Changing a Minibinder Against a Bacteroidota Thioredoxin Domain

The target is a thioredoxin domain-containing protein from Bacteroidota.

Target sequence: MKTKSVLIVCLCFFFISVNAQTNTQETADAVMSKAYAQAKKENKKVLLMFHASWCGWCKRMDANMEKPEVKPYFDKNFVITHLTVLEAKDKKHLENPGAMQMMEKYKGGNSGIPYWLIFNSKGKLLADSRDDAGQNLGCPASEKEVSAFLKKLRKTTRISAKERAAVSKAFIIKE

Starting binder sequence: QLTIKERQVAEQILDYLIANGYLRNPPEDVLKRIARKLIEQGIPAEKVVNALPHQFKKYAKKFRKYYEEFKKQ

All structures and binding effects described here come from computation, not from measurement.

The starting binder is the first template, the best design so far, on which changes are made. The first variant changes Q to Y at position 8 and N to L at position 20, and predicted binding drops sharply. In the template, Q8 lies against target W57 and hydrogen-bonds to the backbone of target C139, while N20 rests on target A88. The variant cannot be placed reliably. A bulky ring may not fit where the slender amide does, though either change could be responsible.

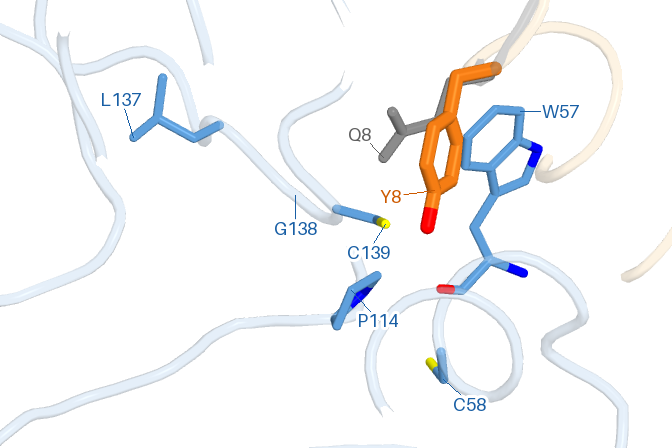
Q to Y at position 8, laid onto the template's pose near target W57 and C139, with the old side chain gray, the new one orange and target residues blue. In every panel, a dashed line is a polar contact in that particular model; the text follows the consensus of the predictions, so the two can differ.

Changing K to R at position 5 and Q to L at position 41 makes the binder stick much less tightly in the model. K5 hydrogen-bonds to the backbone of target N136 and L137 and forms a salt bridge with target E145. R5 keeps the charge but only grazes the target, so side-chain shape may matter. Position 41 brushes target Q135 in both designs, and binder Q12 loses its packing against target I113.

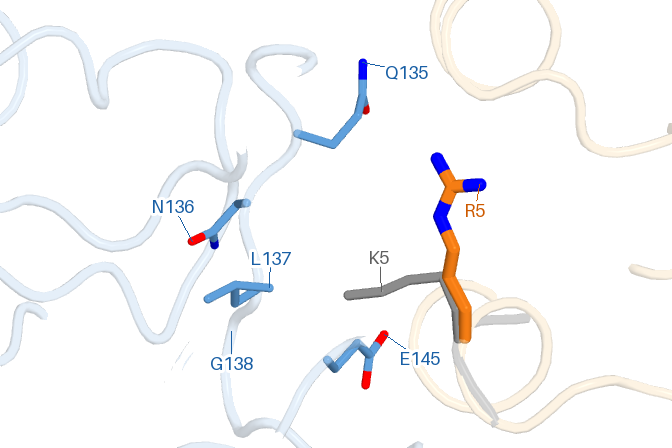
K to R at position 5, with target N136, L137 and E145.

The form with Y to H at position 16 and A to E at position 19 is predicted to grip the target far less tightly. Both original residues lie against target W54, and the variant has no dependable binding position. More polar side chains probably make a poorer cover for this large aromatic ring.

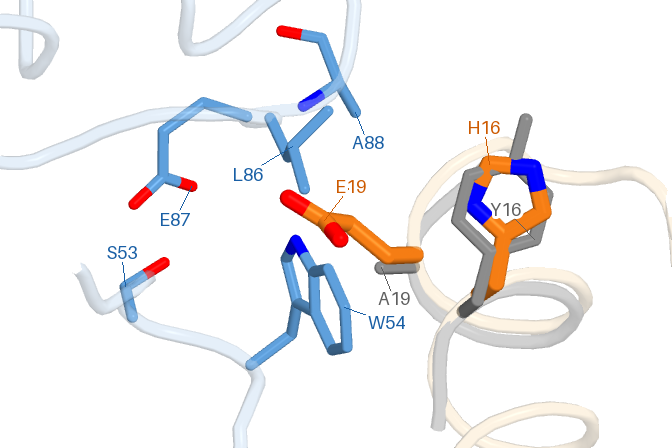
Y to H at position 16 and A to E at position 19, laid onto the template's pose near target W54, L86 and A88.

With D to E at position 15 and E to H at position 40, the modelled grip is tighter than before. Like D15, the longer E15 touches target W54 and hydrogen-bonds to the backbone of target G56. H40 keeps a backbone hydrogen bond to target Q135 and adds packing against target N110, a plausible source of the gain. This variant becomes the template.

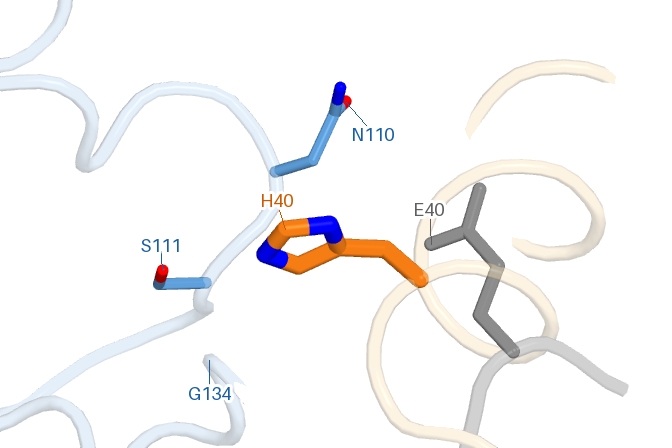
E to H at position 40, with target N110, S111 and G134.

The predicted affinity conferred by K to F at position 5 and E to D at position 15 trails that of the template. Phenylalanine can form neither the hydrogen bonds of K5 nor its salt bridge to target E145, and it hardly meets the target. D15 makes the same contacts as E15, and binder E11 gains packing against target W57, so the lost lysine is the likelier cause.

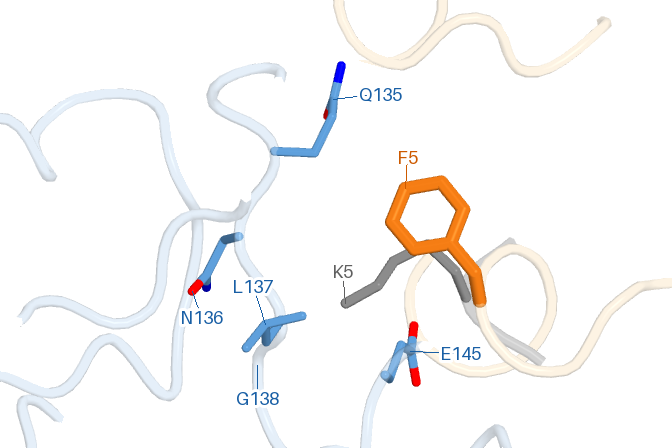
K to F at position 5, with target Q135, N136 and E145.

Next come R to K at position 7 and N to E at position 20, and computed binding falls steeply. R7 only skims target W57 and I173, and K7 makes no lasting contact. E20 stays against target A88 and gains a salt bridge and a hydrogen bond with target K89. These contacts look favorable and do not explain the loss.

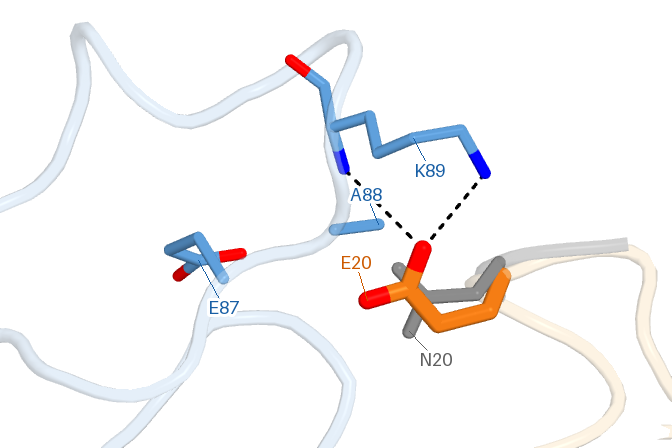
N to E at position 20, with target E87, A88 and K89.

Put simply, K to L at position 5 with A to G at position 19 leaves the binder sticking much less tightly, as modelled. No trustworthy complex emerges. Leucine cannot supply the polar bonds of K5, while glycine removes the methyl group that meets target W54 and tends to destabilize a helix. Either could contribute.

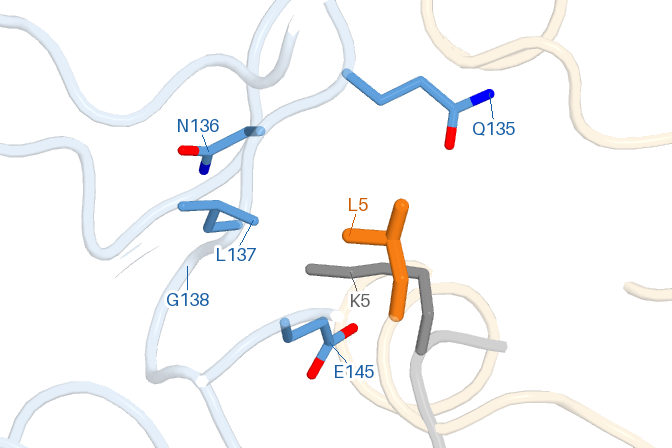
K to L at position 5, with target N136, L137 and E145.

The binder carrying R to H at position 7 and E to W at position 15 is expected to grip far less tightly. Its placement on the target is uncertain. R7 has little contact to lose, whereas E15 sits against target W54 and bonds to the G56 backbone, where a tryptophan may be too large.

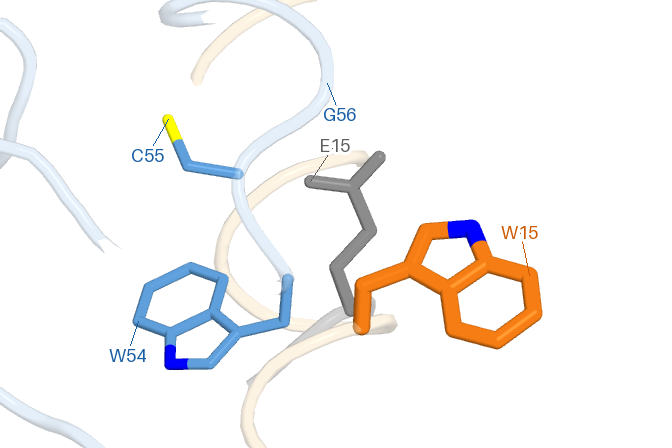
E to W at position 15, laid onto the template's pose near target W54, C55 and G56.

For Q to L at position 8 with K to S at position 37, the predicted grip is much looser than before. The model finds no convincing arrangement. Leucine cannot reproduce the hydrogen bond from Q8 to target C139, and serine may be too short to replace K37 against target N110. As with tyrosine, losing the amide at position 8 accompanies a large drop, but again another change comes with it.

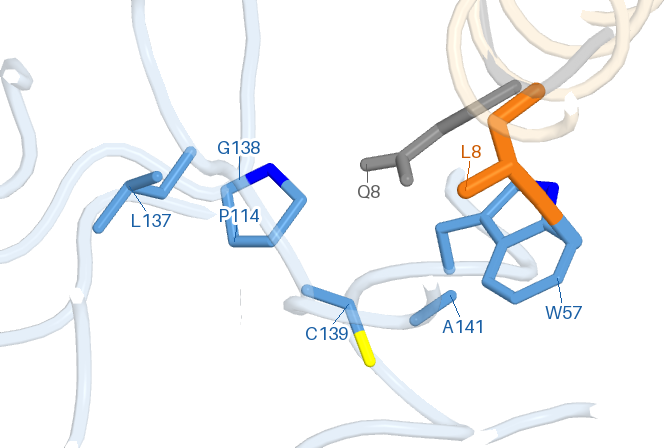
Q to L at position 8, with target W57, P114 and C139.

With R to M at position 7 and H to N at position 40, computed affinity falls far short of the template's. M7 has no stable contact with the target. N40 only brushes target N110 and lacks the backbone bond to target Q135, which suggests that the second helix is less well seated.

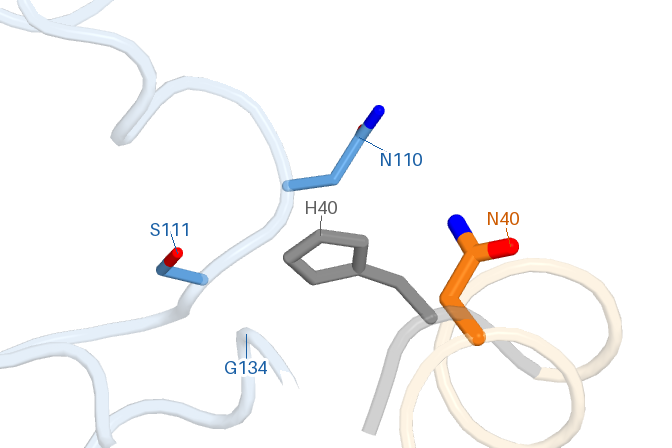
H to N at position 40, with target N110, S111 and G134.

Another variant changes Y to H at position 22 and Q to N at position 41, and binding drops greatly in the prediction. In this template, Q41 hydrogen-bonds to the backbone of target S111 and uses its own backbone to bond to target Q135. N41, one carbon shorter, makes neither bond, perhaps for want of reach. Position 22 stays clear of the target in both designs, though an effect on the binder's fold is possible.

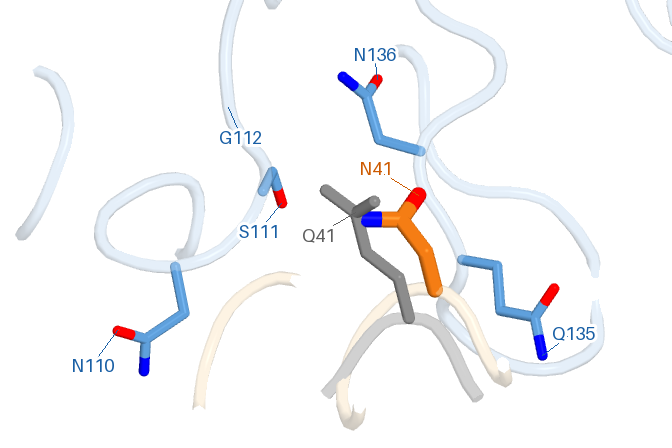
Q to N at position 41, with target S111, Q135 and N136.

Changing H to Q at position 40 and G to E at position 42 is predicted to make the binder stick less tightly. Q40 keeps the backbone bond to target Q135 but loses the packing against target N110, and E42 gives up the faint touch of G42 on Q135. Binder Q41 also loses its hydrogen bonds, and binder K5 its bond to target L137. Replacing a flexible loop glycine may shift these neighbors.

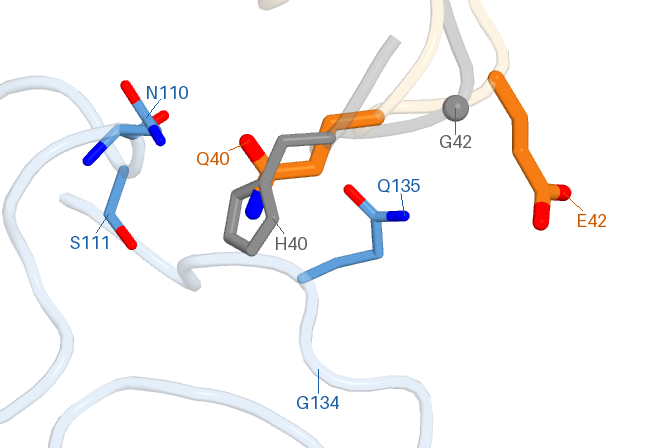
H to Q at position 40 and G to E at position 42, with target N110, S111 and Q135.

The form with I to P at position 4 and K to L at position 37 grips the target more tightly, according to the model. I4 contacts target A141, S142, I173 and E175, while P4 keeps only S142. Position 37 moves its packing from target N110 to S111. Binder K5 trades its bonds to target N136, L137 and E145 for a hydrogen bond to Q135. Binder R7 gains a salt bridge with target E175, and binder Q12 gains packing against target G112. Proline is often tolerated in the first turn of a helix and may help the binder settle differently, but neither change can be credited alone. This variant becomes the template.

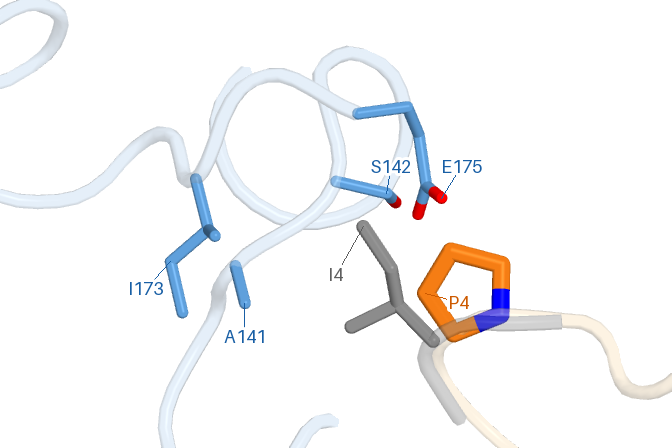
I to P at position 4, with target A141, S142, I173 and E175.

After R to D at position 24 and E to K at position 69, the predicted grip is about as tight as before. Neither position has a persistent target contact before or after, which probably explains why both charge reversals are tolerated. The template is kept.

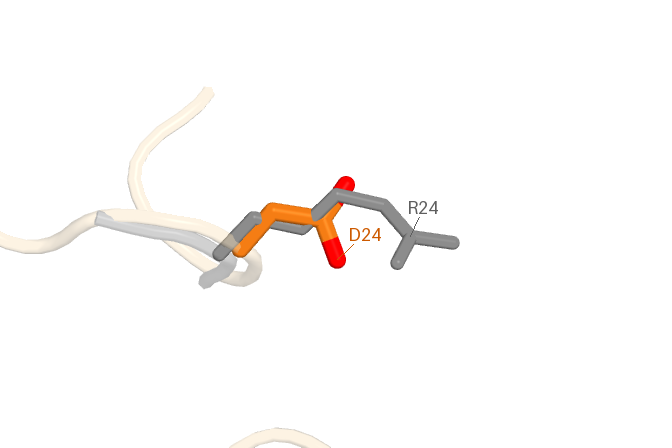
R to D at position 24, with no target residue close enough to draw.

The affinity expected from A to M at position 19 and L to Y at position 37 lies far below the template's. The variant has no well-defined place on the target. Both side chains grow, and they may crowd target W54 and S111, against which A19 and L37 respectively rest.

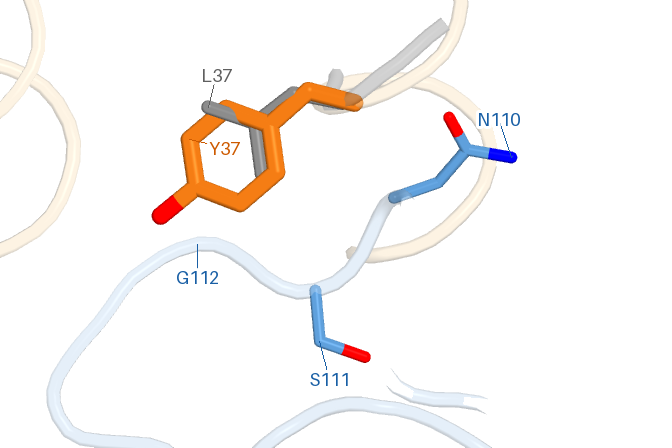
L to Y at position 37, with target N110, S111 and G112.

The next variant has H to S at position 40 and K to N at position 72, and modelled binding holds roughly steady. S40 still lies against target N110 and adds a hydrogen bond to its backbone, so the histidine ring seems dispensable. Position 72 remains off the interface, and binder R7 loses its salt bridge with target E175. The template stays.

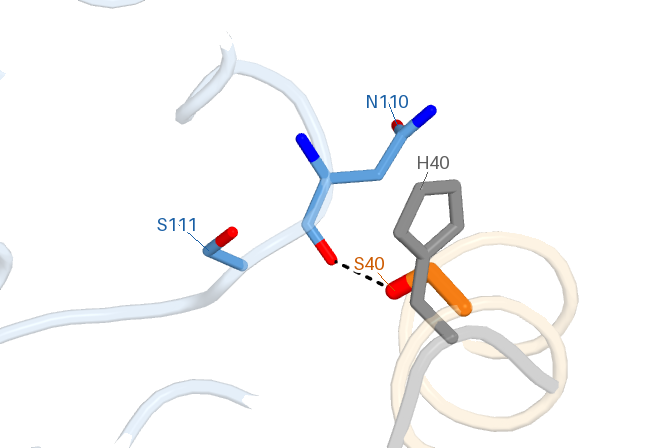
H to S at position 40, with target N110 and S111.

Pairing H to S at position 40 with A to V at position 45 leaves the binder sticking much as before, by prediction. S40 again packs against target N110 and bonds to its backbone, and binder Q41 gains contact with target S111. Neither residue at position 45 engages the target, and the template is unchanged.

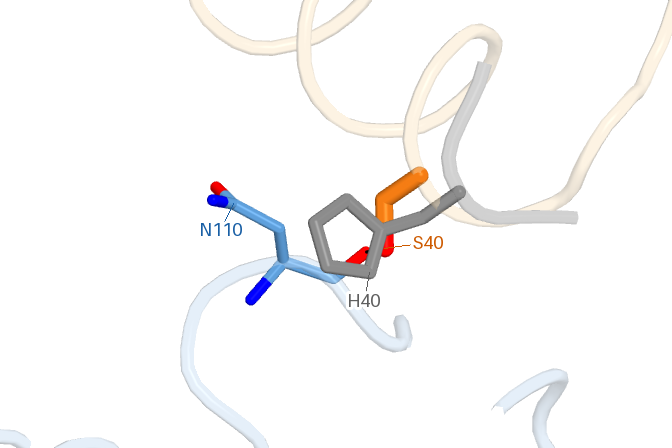
H to S at position 40, with target N110.

The form combining H to S at position 40 with F to Y at position 56 has a weaker predicted grip. S40 repeats its contacts. Binder K5 switches its hydrogen bond from target Q135 to N136, and binder R36 meets target N110. Since serine is tolerated in the other pairings, suspicion falls on binder Y56. It has no steady contact with the target, so its added hydroxyl may disturb the binder's own packing.

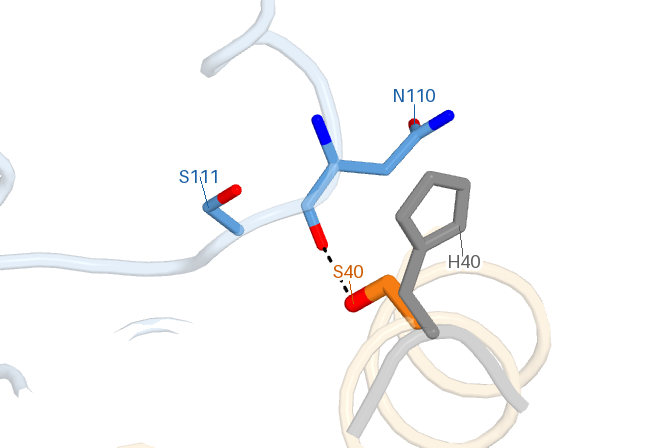
H to S at position 40, with target N110 and S111.

The best design overall carries I to P at position 4, D to E at position 15, K to L at position 37 and E to H at position 40. Its predicted binding is far better than that of the starting binder, and its interface is modelled with confidence.

Final binder sequence: QLTPKERQVAEQILEYLIANGYLRNPPEDVLKRIARLLIHQGIPAEKVVNALPHQFKKYAKKFRKYYEEFKKQ

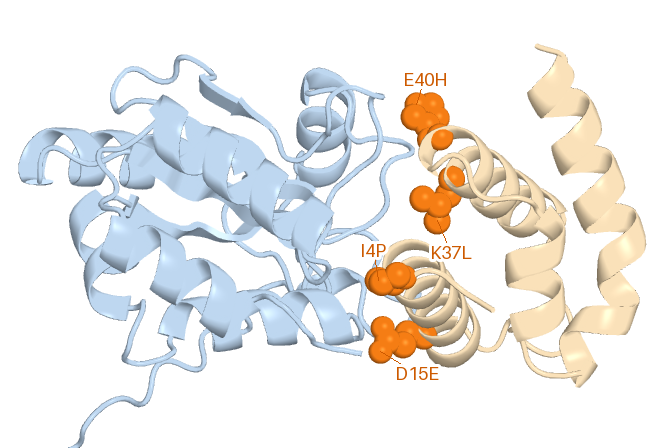
The final complex, with the target pale blue, the binder pale orange and side chains that differ from the start as orange spheres.

The predictions favor a binder whose first helix covers the target's W54 and W57. Binder Q12, an acidic residue at 15, aromatic Y16 and small A19 surround W54, while Q8 and E11 meet W57. Polar side chains at binder positions 8, 12 and 15 also bond to the target backbone at C139, I113 and G56. Near the start of this helix, the favored residues are P4 against target S142, K5 reaching target D131 and Q135, and R7 paired with target E175. Farther along, binder N20 rests on target A88.

On the second helix, the predictions favor leucine at 37 against target S111, histidine or serine at 40 against target N110, and glutamine at 41 beside target Q135 and N136. They weigh against replacing binder K5, R7 or Q8, putting bulky rings at 15 or 37, making A19 larger or smaller, shortening Q41, and altering G42 or F56. Because every variant pairs its changes, these preferences for individual positions remain inferences.